A nanobody against a Flavobacteriales ankyrin repeat protein

The target is an ankyrin repeat domain-containing protein from Flavobacteriales. Its site consists of a loop and the helices that follow it.

Target sequence: MKNLIFLLFVSQFAFASINLNSNNSVEELMLKSIKSNNLDEVKKLLSSRKLSARSVIDGKPLLVHAVLNDNANVVNLLIRYGAQPFTDICSEGLNAMEWSIKSNSYFARAELIVIKILHN

Starting nanobody: QVQLVESGGGLVQAGGSLRLSCAASGFTLSDYSLHWYRQAPGKEREWVAAIDLGSGTLHYADSVKGRFTISRDNAKNTVYLQMNSLKPEDTAVYYCNVRNVLSLLTLEEYWGQGTQVTVSS

Modelled complex:
């Protein structure tokens, strides 16, 4: 009886600790995957629903992170998963399209231009 | 000539209110997204509030949400920032900013010269 209760209590603490590490590790892994253009890992994180395509890390939507790294393939993938390039703004008051111009993100901007034309 | 002119700044006691105005000349505000920024001494410029181009959706920084209101009057070609429940931390130069993506390739952006807001405790 006492050993079973102890094991359940330890399991609750381990579960809470794992969840905390998973969230921090997931955000760090997502940023690393965006920077390295690791589409498979980005897709895995989105499809597992550990992060939303509209998630915000360090005051920036994931889409803005992809734009700042000029990662057109990740931009496309995030938009397919529901990221909003024209309405979601970062803590600096800019959306992904505006950032693509200010940061001279040539390939990301080309991707966003096509999307804006199709959205009209 | 294109110009943005802020007005309405000044000295106010904590808990007080001010209304900033930004009058545009040489262009039509309804063609731009509208923004207020601020810069406190020794700090980086920070975004405060916005009106989206097209949708007209209002956005606020967490630090001012519930206290500040951005609005516009198209007939007067003017954007406003109503600041209520002012705190000493709101002390800054406030800048009007307007932006539009022209021809899908360039960002047209104009800044005002700024108006000082000082909130005394």
């Amino acid at each position: 009886m006492k050993n079973l209760i102890f094991l359940l209590f330890v399991s609750q603490f381990a579960f809470a600790s794992i969840n905390l590490n998973s969230n921090n590790s997931v955000e760090e892994l997502m940023l690393k995957s965006i920077k390295s253009n690791n589409l498979d890992e980005v897709k895995k994180l989105l499809s597992s629903r550990k992060l939303s395509a509209r998630s915000v890390i360090d005051g920036k939507p994931l889409l803005v992170h992809a734009v700042l790294n000029d990662n057109a393939n990740v931009v496309n993938l995030l938009i397919r998963y529901g990221a909003q390039p024209f309405t979601d703004i970062c803590s600096e008051g800019l959306n992904a399209m505006e950032w693509s111009i200010k940061s001279n993100s040539y390939f990301a901007r080309a991707e966003l231009i096509v999307i804006k034309i199709l959205h009209n | 000539q294109v110009q943005l002119v802020e007005s309405g700044g000044g000295l106010v006691q904590a808990g007080g209110s001010l209304r900033l105005s930004c009058a545009a000349s040489g262009f039509t505000l309804s063609d731009y997204s509208l923004h207020w920024y601020r810069q406190a001494p020794g700090k980086e410029r920070e975004w405060v509030a916005a009106i989206d181009l097209g949708s007209g959706t209002l956005h606020y920084a967490d630090s001012v949400k519930g206290r500040f209101t951005i609005s516009r009057d198209n007939a007067k070609n003017t954007v406003y920032l109503q600041m209520n429940s002012l705190k000493p931390e709101d002390t800054a130069v406030y800048y009007c900013n307007v932006r539009n993506v022209l021809s899908l390739l360039t960002l047209e952006e104009y800044w005002g010269q700024g108006t000082q807001v000082t909130v005394s405790s």

All structures and outcomes here are computed, not measured.

In the target's loop, binder Trp47 lies against Ile89, Glu92 and Gly93, and binder Tyr37 hydrogen-bonds to the Glu92 backbone. The binder's CDR3 reaches the helices, between target Met97 and Ile117. Each variant is made from the best design so far, the parent.

Changing asparagine 100 to isoleucine and leucine 104 to tyrosine should make binding tighter. In CDR3, Tyr104 keeps the leucine's contacts with target Ile113 and Lys116 and trades Ile117 for Met97. Binder His59 gains a hydrogen bond to the target's Thr87 backbone, while binder Arg99 leaves target Leu94. The ring may suit this largely nonpolar patch, though position 100, without lasting contacts, could help indirectly. This variant becomes the parent.

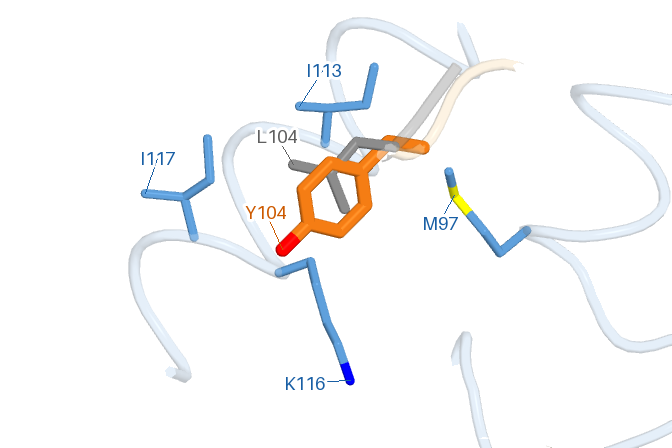
Leucine 104 (gray) to tyrosine (orange), with target Met97, Ile113, Lys116 and Ile117 in blue. Dashes in these pictures mark polar contacts in a single prediction; only those that persist from model to model count as bonds in the text.

The variant with histidine 59 to phenylalanine and tyrosine 104 to isoleucine is predicted to perform far worse than the parent. It cannot be placed reliably on the target. Phenylalanine in CDR2 cannot make the histidine's hydrogen bond, and isoleucine offers the helices less surface, so either could be responsible.

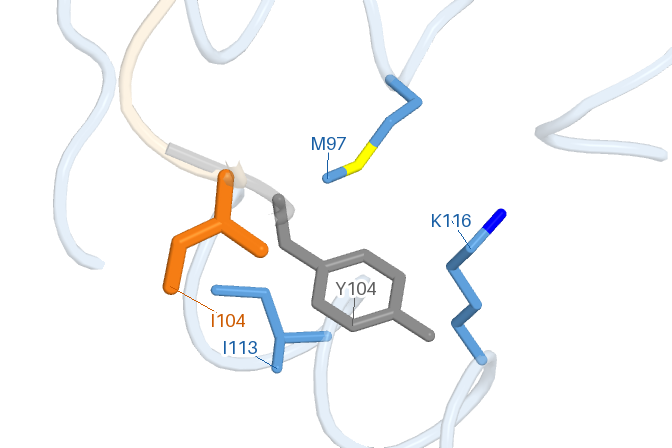
Tyrosine 104 to isoleucine, beside target Met97, Ile113 and Lys116.

With tyrosine 104 to glycine, leucine 105 to tyrosine and glutamate 109 to serine, the modelled association deteriorates sharply. No dependable arrangement emerges. In the parent, Leu105 only grazes the target and Glu109 has no stable partner, so losing the Tyr104 ring is the likeliest cause, though it is not isolated.

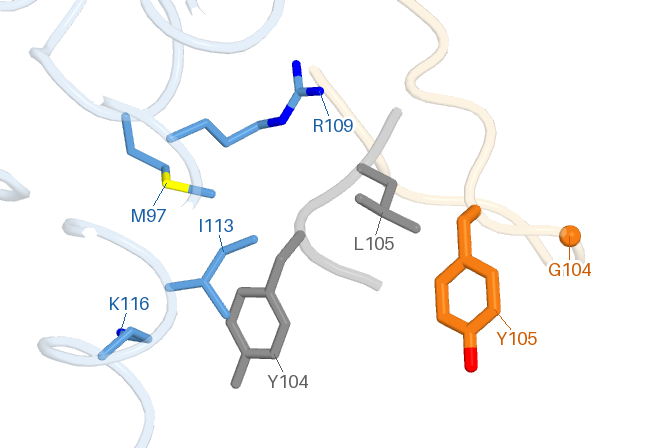
Tyrosine 104 to glycine and leucine 105 to tyrosine, overlaid on the parent's pose near target Met97, Arg109, Ile113 and Lys116.

Note: histidine 35 to arginine with alanine 50 to aspartate is expected to weaken the complex greatly. His35 in CDR1 rests on target Gly93, and Ala50 in CDR2 brushes target Ile89. Larger, charged side chains may not fit so close to the loop, although the variant's placement is too uncertain to tell.

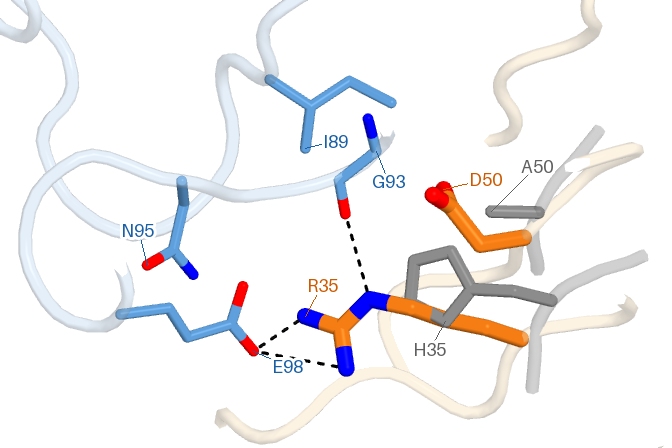
Histidine 35 to arginine and alanine 50 to aspartate, with target Ile89, Gly93, Asn95 and Glu98.

Here is the call for arginine 99 to glutamine and tyrosine 104 to phenylalanine: predicted binding is far down. The variant finds no convincing position. The parent's Arg99 forms a salt bridge with target Glu98 and hydrogen-bonds to the Gly93 backbone. Losing that charge plausibly costs more than losing the tyrosine hydroxyl.

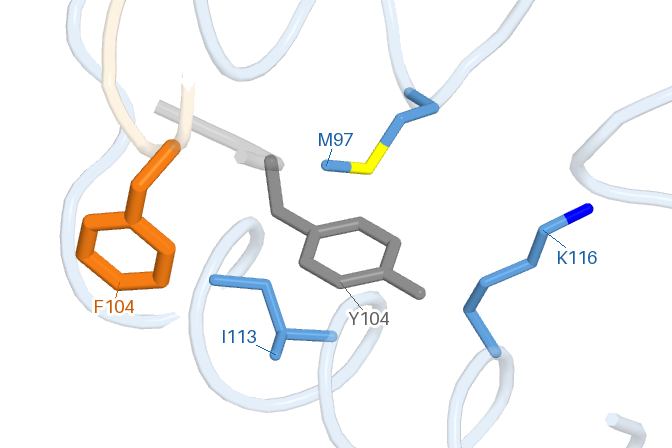
Tyrosine 104 to phenylalanine, overlaid on the parent's pose by target Met97, Ile113 and Lys116.

Owing to histidine 59 to tyrosine and arginine 99 to isoleucine, the modelled complex weakens severely. Its geometry is again unresolved. Isoleucine can make neither of the arginine's polar contacts, and tyrosine may be too long to reproduce the histidine's bond to target Thr87.

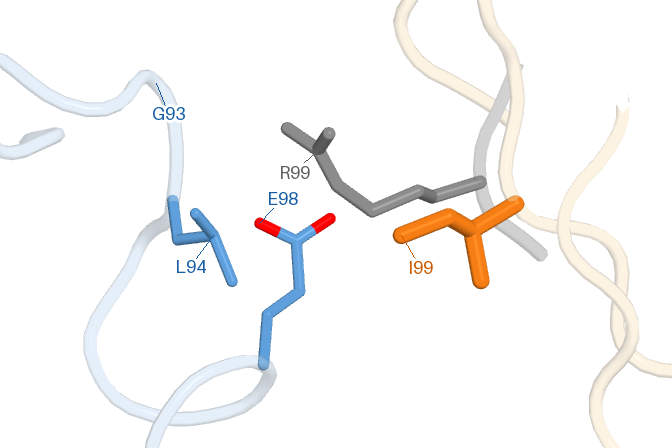
Arginine 99 to isoleucine, overlaid on the parent's pose by target Gly93, Leu94 and Glu98.

Changing threonine 57 to isoleucine and valine 101 to isoleucine should tighten binding. In CDR2, Ile57 reaches target Thr87, where threonine had no lasting contact. Binder residue 101 still meets the target's own Ile101, now with an extra carbon. Both replacements may bury more nonpolar surface, and both are carried forward.

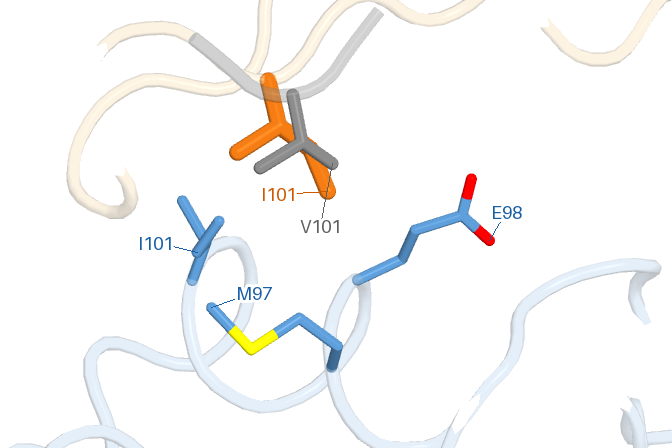
Valine 101 to isoleucine, facing target Met97, Glu98 and Ile101.

The variant with leucine 29 to valine, isoleucine 57 to threonine and glutamate 109 to aspartate is predicted to perform worse than the parent. Binder positions 29 and 109 have no stable target contact before or after. Position 57 loses target Thr87, which suggests that the isoleucine's packing is useful.

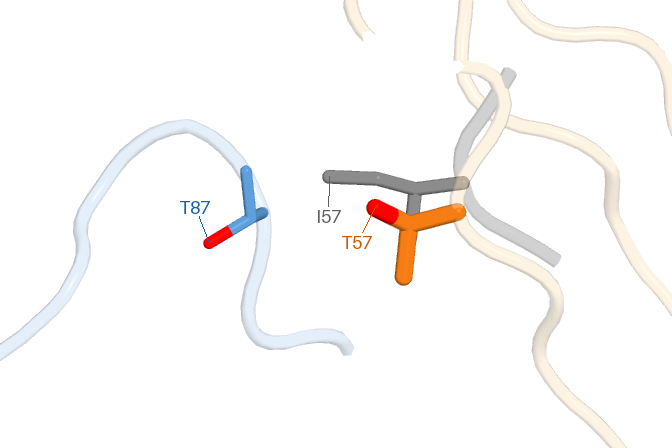
Isoleucine 57 to threonine, near target Thr87.

With isoleucine 100 to asparagine, isoleucine 101 to valine and tyrosine 104 to leucine, the computed association deteriorates. These replacements restore the starting CDR3. Val101 and Leu104 still reach the same helical residues, and binder Arg99 regains target Leu94, so the contacts do not explain the decline. The parent's three residues appear better as a set.

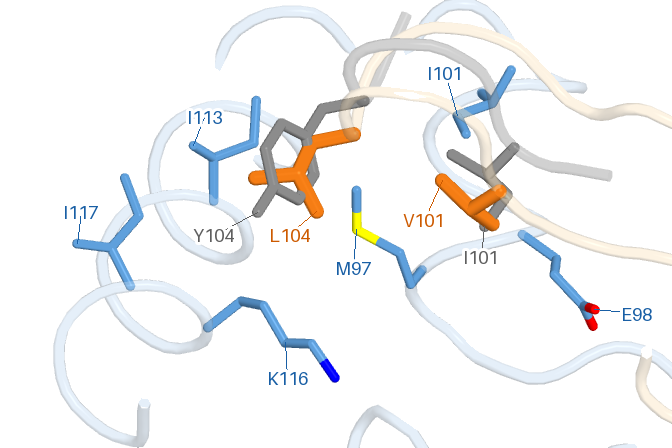
Tyrosine 104 to leucine and isoleucine 101 to valine, among target Met97, Ile101, Ile113 and Lys116.

Note: leucine 29 to valine with aspartate 52 to isoleucine is expected to strengthen the complex. Asp52 in CDR2 has no steady partner, whereas Ile52 joins Ile57 against target Thr87. A nonpolar side chain probably suits the threonine's methyl group better than a carboxylate does. Val29 in CDR1 stays off the interface, and both replacements enter the parent.

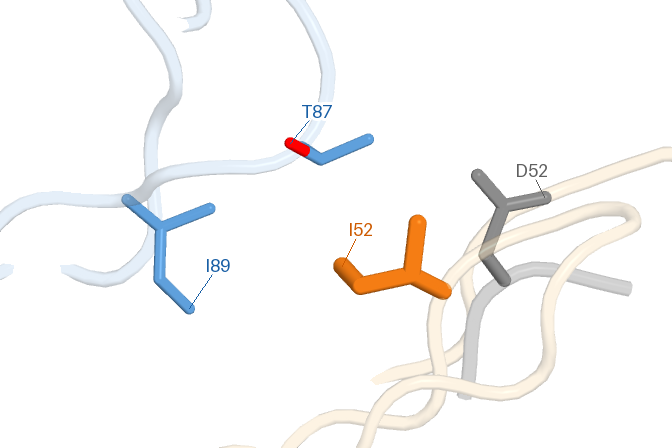
Aspartate 52 to isoleucine, beside target Thr87 and Ile89.

Here is the call for leucine 53 to alanine, leucine 102 to glutamate and leucine 105 to glutamine: predicted binding is up. Positions 53 and 102 make no lasting contact, while 105 goes from grazing target Ile101 and Arg109 to grazing Ile101 alone. The contacts offer no explanation, beyond suggesting that these leucines are dispensable. This variant is the new parent.

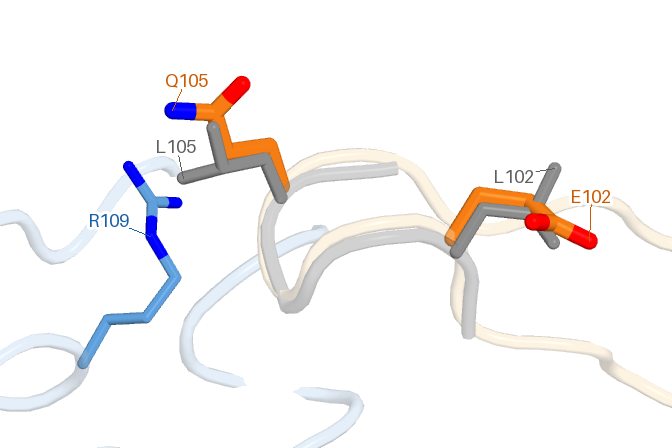
Leucine 105 to glutamine and leucine 102 to glutamate, with target Arg109.

Owing to histidine 35 to threonine and isoleucine 57 to glutamine, the modelled complex weakens greatly. The shorter Thr35 loses target Gly93, and Gln57 only skims target Arg54, Thr87 and Asp88. Looser packing on the loop seems to outweigh a new hydrogen bond between the binder's Tyr104 backbone and target Arg109.

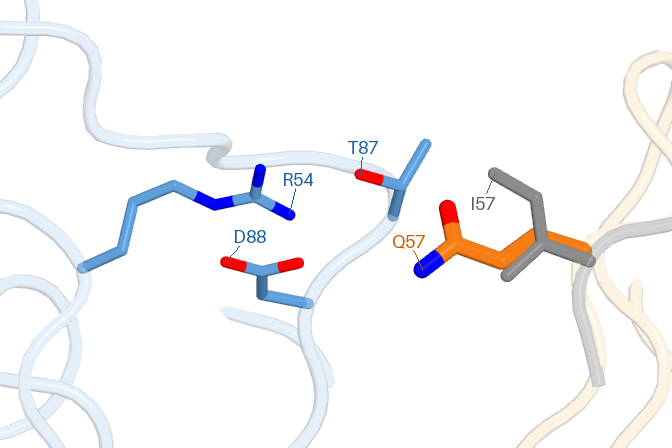
Isoleucine 57 to glutamine, near target Arg54, Thr87 and Asp88.

Changing histidine 59 to tryptophan and tyrosine 104 to isoleucine should make binding weaker. Trp59 keeps the hydrogen bond to target Thr87 and spreads over Thr87, Asp88 and Ile89. Ile104 holds target Ile113 and gains a backbone bond to Arg109, but loses Met97, which may be the cost. The decline is milder than when Phe59 accompanies Ile104, hinting that a donor at 59 matters, though the parents differ.

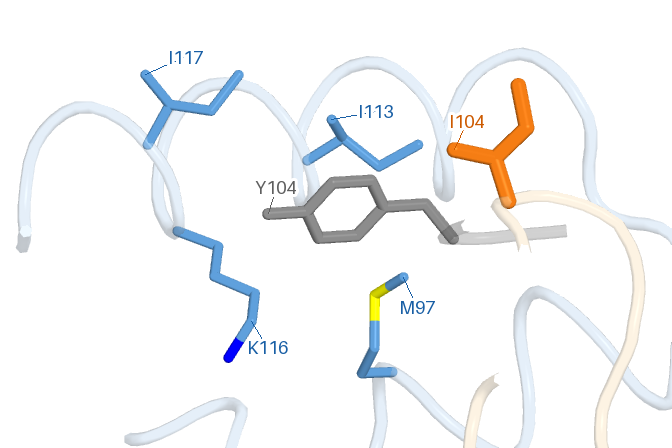
Tyrosine 104 to isoleucine, with target Met97, Ile113, Lys116 and Ile117.

The variant with arginine 99 to tyrosine and tyrosine 104 to tryptophan is predicted to perform far worse than the parent. Trp104 retains target Met97 and Ile113. Tyr99 touches target Leu94 but lacks the bonds to Glu98 and Gly93, the probable source of the damage. A salt bridge gained between binder Glu109 and target Lys102 does not compensate.

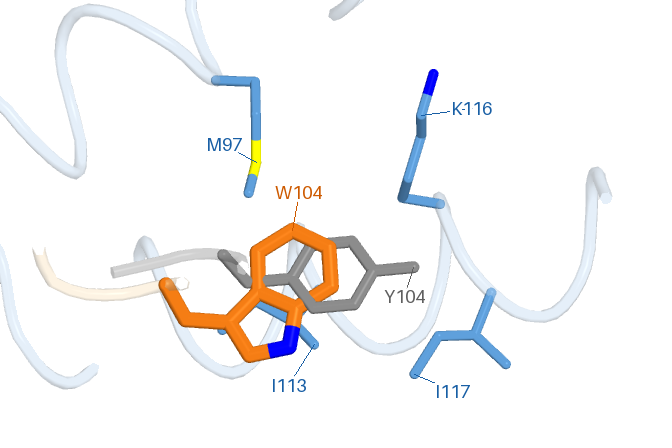
Tyrosine 104 to tryptophan, with target Met97, Ile113, Lys116 and Ile117.

With threonine 106 to glutamate and leucine 107 to lysine, the computed association deteriorates steeply. No trustworthy placement results. In the parent's CDR3, Thr106 brushes target Ile101 and Leu107 leans on target Glu98. Lysine might seem a match for that glutamate, but it may sacrifice packing and crowd positive charge near binder Arg99 and target Lys102.

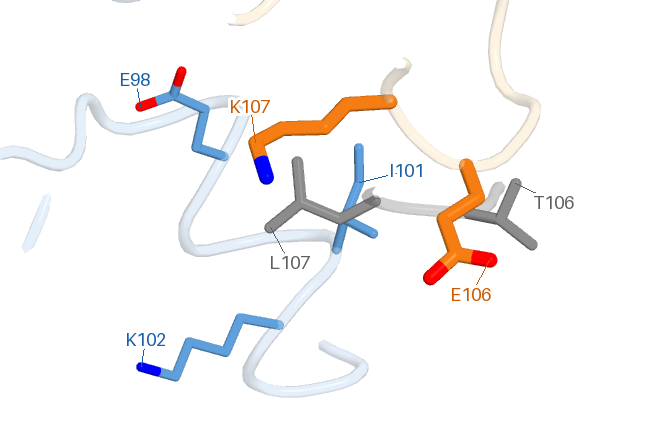
Leucine 107 to lysine and threonine 106 to glutamate, by target Glu98, Ile101 and Lys102.

Note: isoleucine 52 to histidine with glutamine 105 to tyrosine is expected to weaken the complex. His52 stays on target Thr87 and adds a hydrogen bond to the Phe86 backbone, while Tyr105 settles against target Arg109 and Ile113. These added contacts leave the decline unexplained, and the parent stands.

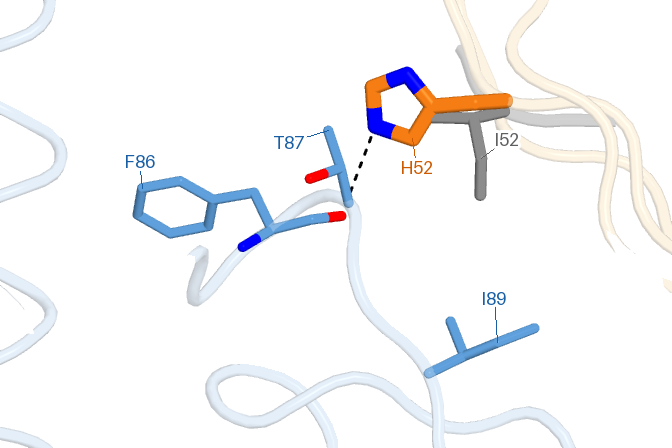
Isoleucine 52 to histidine, beside target Phe86, Thr87 and Ile89.

The best design carries Val29, Ile52, Ala53, Ile57, Ile100, Ile101, Glu102, Tyr104 and Gln105. It is predicted to bind far better than the start, with a confidently modelled interface.

Final sequence: QVQLVESGGGLVQAGGSLRLSCAASGFTVSDYSLHWYRQAPGKEREWVAAIIAGSGILHYADSVKGRFTISRDNAKNTVYLQMNSLKPEDTAVYYCNVRIIESYQTLEEYWGQGTQVTVSS

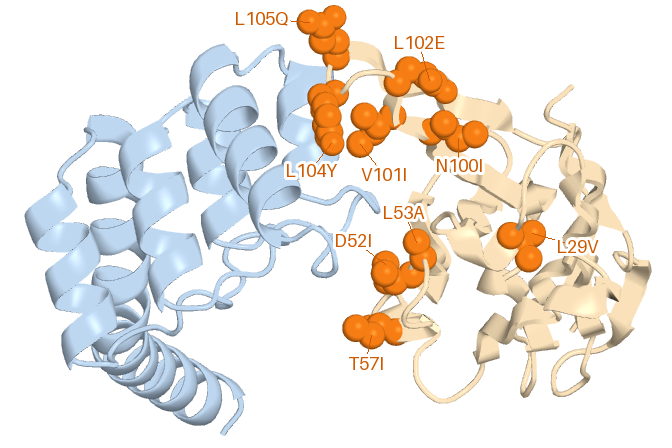
The final complex, with the target pale blue, the binder pale orange and the replaced side chains as orange spheres.

The predictions favor a binder that holds both the loop and the helices. At the loop, they favor binder His35 and Trp47 for close packing, Tyr37 and His59 for hydrogen bonds to the target backbone, and nonpolar isoleucines at 52 and 57 against target Thr87. At the helices, they favor binder Arg99 paired with target Glu98, binder Leu107 alongside it, isoleucine at 101 against target Ile101, and tyrosine at 104 across target Met97 and Ile113.

They disfavor losing binder Arg99, shrinking residue 104, and introducing charge at 35 and 50 or at 106 and 107, and extra contacts alone do not ensure a better prediction. Because every variant combines replacements, each preference at a single position remains an inference.